Biochemist: A proline sits within a helix at this site on our target, the bacterial enamine deaminase RidA. The binder is a 64-residue minibinder.

Target sequence: MPYSTIATPEAKPVANYKMATRMDGGRLLYISGQVAWDAGGNIVGKGDVRAQARQTFQNLRGVLQAAGGDLESLMKITTYITKIEDFPLVAEVRRETFPSELPASTLIVVKSLFHPDFLIEVEGVAAV

Starting binder: ERLRIISSFEEEGEDEDGNPYLTVFLGLNDGRLVIVIIEEDGTYTITVTDKDGNSETYTVTVNL

Here is the predicted structure of the unmutated complex.
């Protein structure tokens, strides 16, 4: 693995993510925020945060694969949602999506993404 | 409006010492997220309330 994880009894996670990750090898990759667009630029899963999360992670995976990595290459994700009460559904999709543990993670609730039909956006940092 | 749980997810995890736990996430129709971490087996009832005294419950059975 191109990174290791760091834990401390002084800061325990409340979900399945790591408090910190450290790059041990590979090259640093910053990934622009992904949203629920398909390749044709159509919004997928309007009003459906599960469908949007699945498409968003699929798009994130596509960028990672183009760089020679995959979801396990992610060291950090930042997830933006527009309603905090949607988080259980996002957590469910994350559990389905990642083959192992989640990387370091931040969740932020925003008033809007750059199109009001987007319910979720995910950006990442990877070691590939 | 009547308080409702509109989304939920239960996620098993382990701390860094390998001790298992269950995290329960509850999304409420009033725009709240409730997080409960359970570290022991059993059946638990989680009660969520609003300022007006309305309540809703979520029951979870934990078998770690």
């Amino acid at each position: 693995m191109p990174y290791s994880t760091i834990a401390t009894p002084e800061a325990k996670p409340v979900a399945n993510y790591k408090m910190a990750t450290r790059m041990d090898g590979g090259r640093l990759l910053y990934i622009s925020g992904q949203v629920a667009w398909d390749a044709g630029g159509n919004i997928v899963g309007k009003g459906d945060v599960r469908a949007q999360a699945r498409q968003t992670f699929q798009n994130l995976r596509g960028v990672l694969q183009a760089a020679g990595g995959d979801l396990e290459s992610l060291m950090k994700i930042t997830t933006y949602i527009t309603k905090i009460e949607d988080f259980p559904l996002v957590a469910e999709v994350r559990r389905e999506t990642f083959p192992s543990e989640l990387p370091a993670s931040t969740l932020i609730v925003v008033k809007s993404l750059f199109h009001p039909d987007f319910l979720i956006e995910v950006e990442g940092v990877a070691a590939v | 409006e009547r308080l409702r749980i509109i989304s939920s997810f239960e996620e098993e995890g382990e701390d860094e010492d390998g001790n298992p736990y269950l995290t329960v996430f509850l999304g409420l129709n009033d725009g709240r997220l409730v997080i409960v971490i359970i570290e022991e087996d059993g059946t638990y009832t989680i009660t969520v309330t609003d300022k007006d005294g309305n309540s809703e419950t979520y029951t979870v059975t934990v078998n770690l």

How do they meet?

Structural biologist: The binder lays three strands across that proline, P88, its helix and a neighboring loop. All structures and binding outcomes here are computed rather than measured. Each trial mutates the parent sequence, meaning the best design so far.

Biochemist: What does L28N do?

Structural biologist: L28, on the binder's second strand, only grazes target E85. The predicted effect is neutral, so leucine stays. Asparagine grazes E85 too, suggesting that this side chain contributes little.

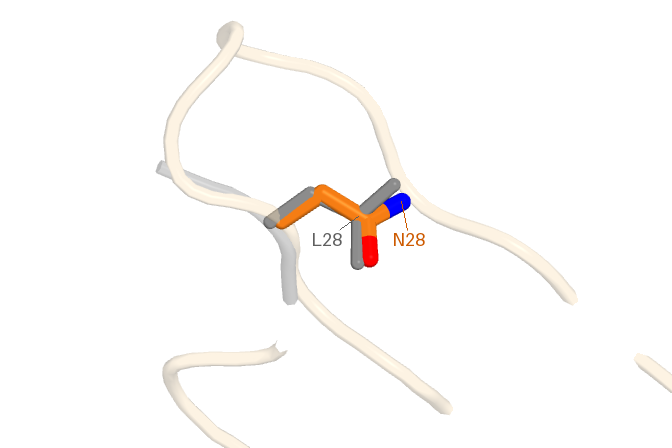
L28N, with the old side chain gray and the new one orange; target residues, blue in close-ups, are too distant to appear here. These views use one predicted model apiece and draw its polar contacts as dashes; the text goes by what most predictions agree on, which may be fewer bonds.

Biochemist: And G27K, next door?

Structural biologist: Binder G27 lightly brushes target E85 and P88. The variant is far less likely to bind, by the model. No reliable bound arrangement emerges, perhaps because lysine cannot fit between strand and helix.

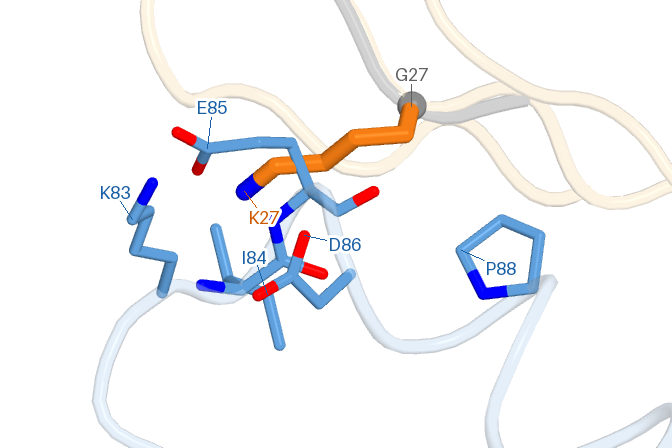
G27K overlaid on the parent pose, with target K83, I84, E85, D86 and P88.

Biochemist: What about S7Y?

Structural biologist: S7, on the binder's first strand, hydrogen-bonds to the backbone of target E85 and rests against P88 and L89. The predicted effect is strongly negative. The binder's placement becomes uncertain; tyrosine is probably too long to put its hydroxyl where serine's sits.

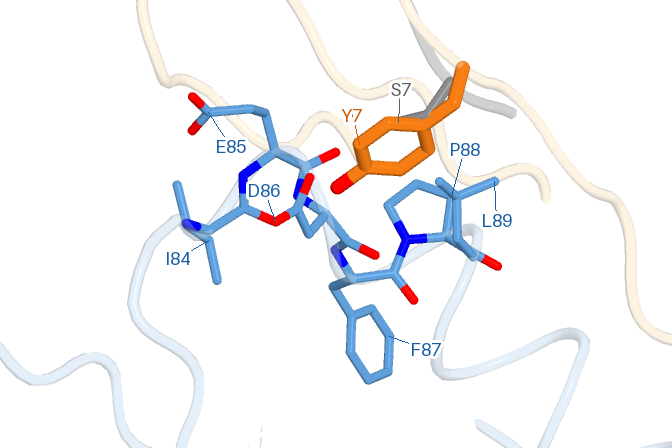
S7Y overlaid on the parent pose, with target I84 through L89.

Biochemist: How does F25L fare?

Structural biologist: From the second strand, binder F25 spans target A15 in the loop and F87, P88 and A91 in the helix. By the model, binding becomes much less likely. There is no dependable pose, which suggests that leucine, though hydrophobic, cannot fill the ring's space.

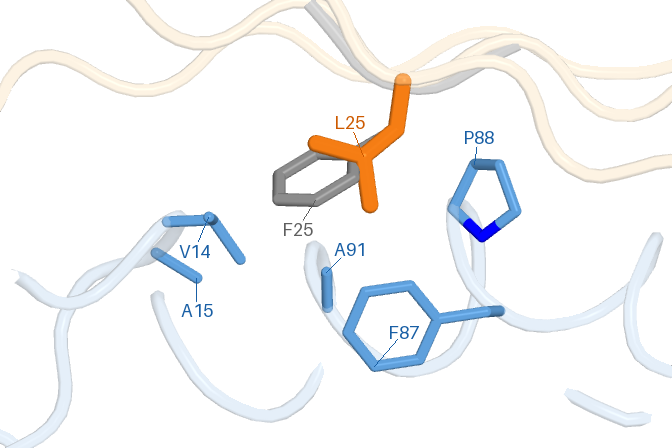
F25L overlaid on the parent pose, with target V14, A15, F87, P88 and A91.

Biochemist: And F9Q?

Structural biologist: Binder F9, on the first strand, lies against target P88, A91, E92 and R95. The predicted effect is negative. Glutamine keeps those contacts except R95, and binder E11 stops packing against target N16. The broad ring probably covers this stretch of helix better than a flexible amide.

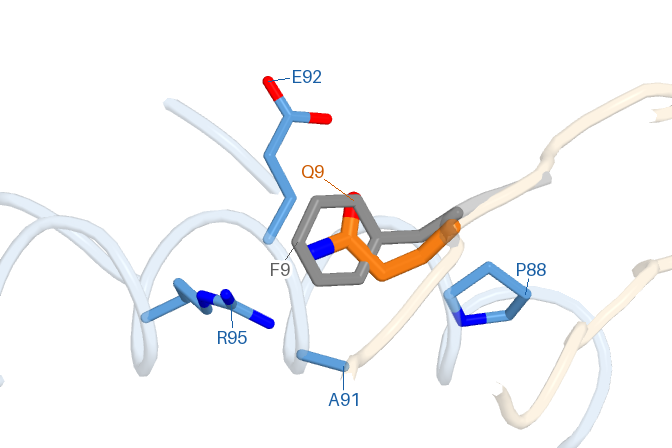
F9Q beside target P88, A91, E92 and R95.

Biochemist: What happens with G27N?

Structural biologist: This again replaces the glycine that skims target E85 and P88. The predicted effect is severely negative. No convincing complex forms, so even an uncharged side chain shorter than lysine may crowd the helix.

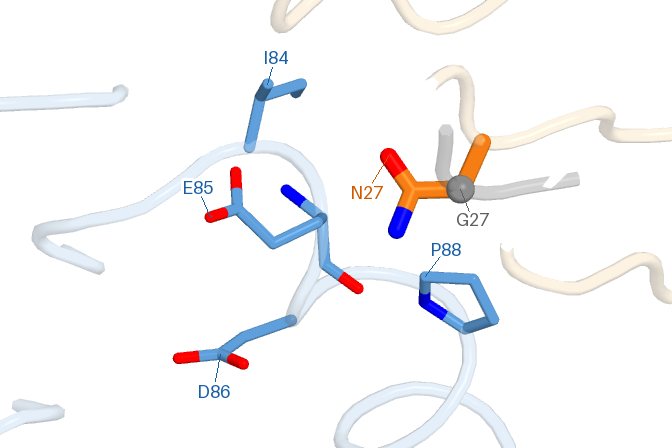
G27N beside target I84, E85, D86 and P88.

Biochemist: And G27A?

Structural biologist: The same glycine, just reaching target E85 and P88, gains a methyl group. The design is less likely to bind, by the model. Alanine presses against both residues, but added contact need not help. All three substitutions fit a gap best suited to glycine.

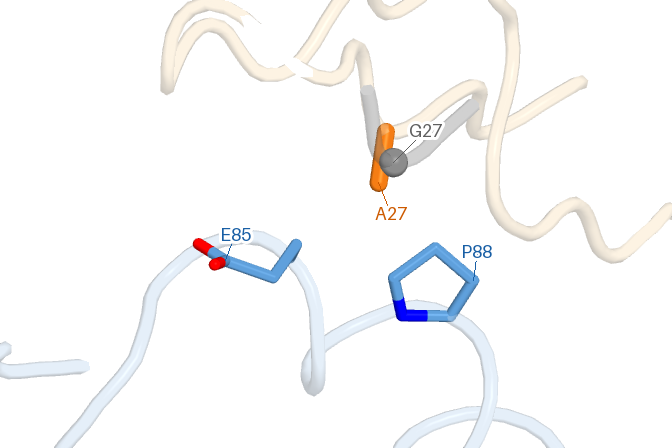
G27A beside target E85 and P88.

Biochemist: What does E16F do?

Structural biologist: E16, in a binder loop, contacts target A7. The predicted effect is positive, and E16F enters the parent sequence. Phenylalanine covers target A7, T8 and P9. Binder D15 and Y21 now meet target K12, and Y21 hydrogen-bonds to the backbone of target P13, although binder I37 leaves target V14. The ring plausibly offers a better nonpolar surface, settling its neighbors against the target loop.

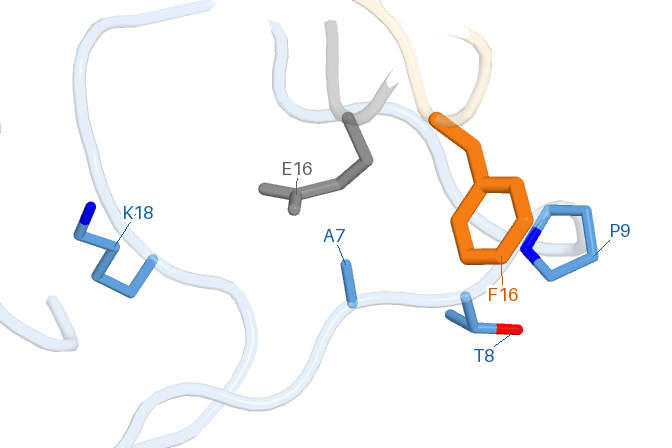
E16F beside target A7, T8, P9 and K18.

Biochemist: How about D15L?

Structural biologist: Binder D15, at the end of the first strand, leans on target K12. By the model, this variant is far less likely to bind. It has no trustworthy pose. Losing a negative charge near lysine might matter, or aspartate might shape the adjoining loop.

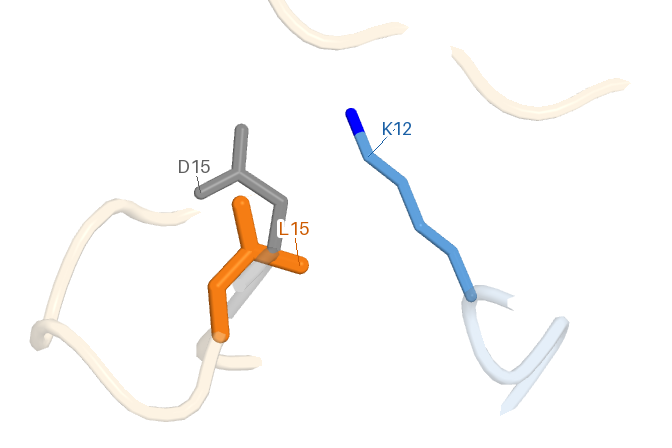
D15L beside target K12.

Biochemist: And G13L?

Structural biologist: G13, on the binder's first strand, has no consistent target contact. Binding is more likely, by the model, so G13L is carried forward. Leucine reaches target A15 and N16, probably filling vacant space. Binder E11 gains a salt bridge to target R95, and binder T23 packs against target V14. Binder D15 loses target K12, so that contact alone seems a poor explanation for the previous trial.

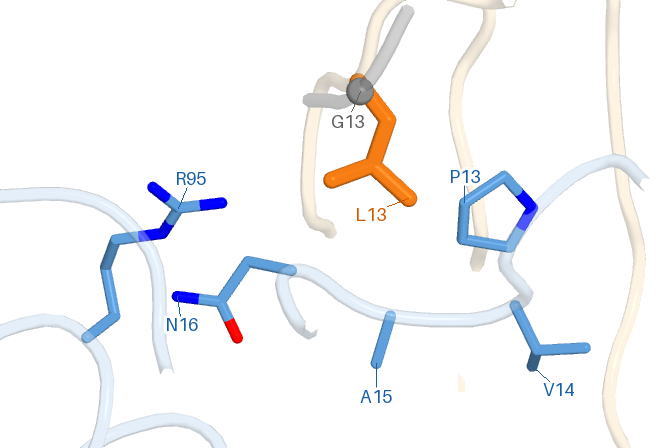
G13L beside target P13, V14, A15, N16 and R95.

Biochemist: What comes of S8V?

Structural biologist: Binder S8, on the first strand, has only glancing contact with target P88. The predicted effect is about nil, and serine stays. Valine is equally peripheral, presumably because strand side chains alternate sides and this one faces away.

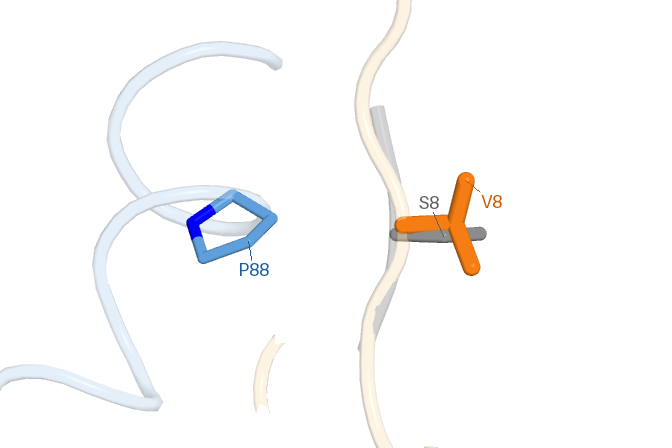
S8V beside target P88.

Biochemist: And E11K?

Structural biologist: Binder E11, further along that strand, lies against target N16 and R95, forming the salt bridge with R95. The predicted effect is sharply negative. The binder finds no clear placement, likely because attraction to the arginine becomes repulsion.

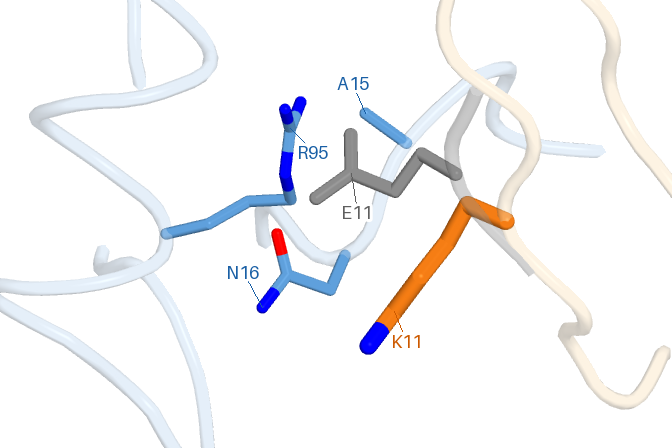
E11K beside target A15, N16 and R95.

Biochemist: What about E39D?

Structural biologist: E39, in a binder loop, forms a salt bridge with target K12. The variant is about as likely to bind, by the model, and the parent sequence stands. The shorter aspartate makes no lasting contact, so this bridge seems to be worth little, as is common for exposed ion pairs.

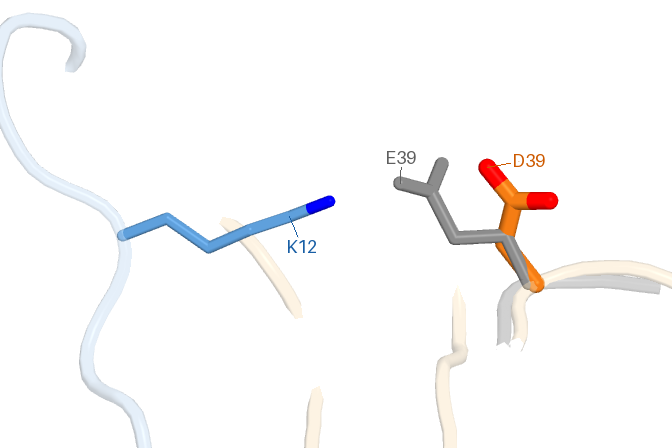
E39D beside target K12.

Biochemist: How does L33V fare?

Structural biologist: L33, on the binder's third strand, nestles against target I84, F87 and P88. Here the predicted effect is negative. Valine retains I84 and P88 but misses F87, suggesting that this hydrophobic patch needs leucine's reach.

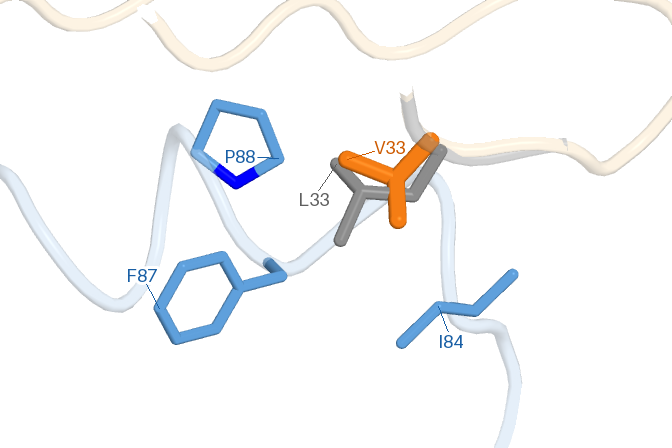
L33V beside target I84, F87 and P88.

Biochemist: And G31H?

Structural biologist: Binder G31, also on the third strand, scarcely reaches target I84 and E85. The predicted effect is positive, and G31H joins the parent sequence. Histidine rests on E85 and hydrogen-bonds to it, while binder E12 gains a backbone hydrogen bond to target R95. There appears to be room here for a polar partner to the glutamate.

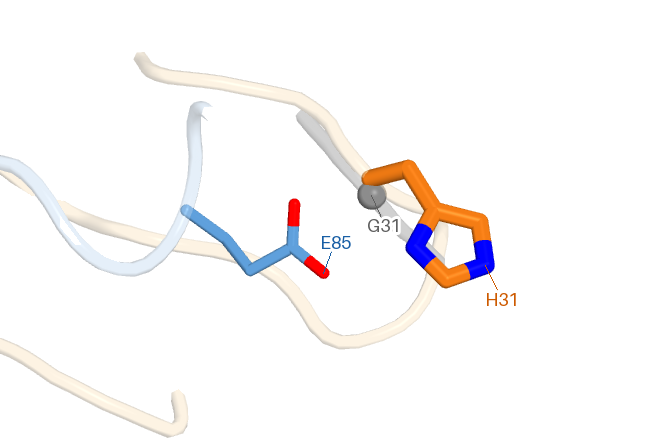
G31H beside target E85.

Biochemist: What does L13K do?

Structural biologist: Binder L13 sits against target A15 and N16. The mutant is less likely to bind, by the model, so leucine remains. Lysine contacts target P13 and N16 and forms a salt bridge with E101, while binder F25 and I35 pick up target V14. However, this position loses target A15, and binder E12 loses its backbone bond to target R95. The new ion pair may not repay those losses and the cost of stripping water from lysine.

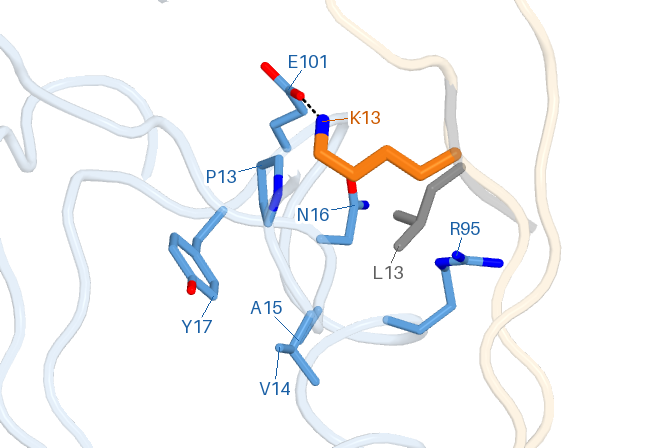
L13K beside target P13 through Y17, R95 and E101.

Biochemist: Which design comes out best overall?

Structural biologist: G13L+E16F+G31H, which is far more likely to bind than the starting design, by the model, and has a confidently predicted interface.

Its sequence is: ERLRIISSFEEELEDFDGNPYLTVFLGLNDHRLVIVIIEEDGTYTITVTDKDGNSETYTVTVNL

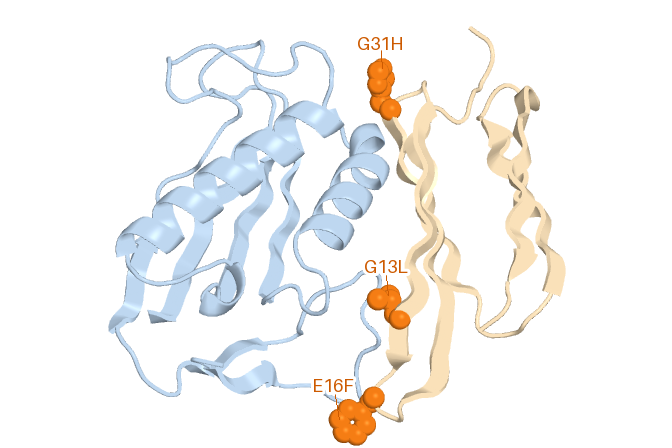
The final complex, with the target pale blue, the binder pale orange and side chains that differ from the start as orange spheres.

Biochemist: So what does this target want from a binder?

Structural biologist: The predictions favor a close hydrophobic fit around target P88, with aromatic rings at binder F9 and F25 and leucine's length at L33. Alongside them, they favor a small hydrogen-bonding side chain at binder S7 and none at G27.

Along the target loop, they favor nonpolar bulk: binder F16 against target A7 through P9, and binder L13 against target A15 and N16. Binder Y21 and T23 hydrogen-bond to that loop's backbone, though no trial tests them. The preferred polar partners are acidic binder E11 for target R95 and binder H31 for target E85. Binder D15 is also worth keeping, for reasons the contacts leave unclear.

The predictions argue against enlarging binder positions 7 and 27, shrinking 9, 25 and 33, or placing lysine at 11 or 13, even when it brings a new salt bridge.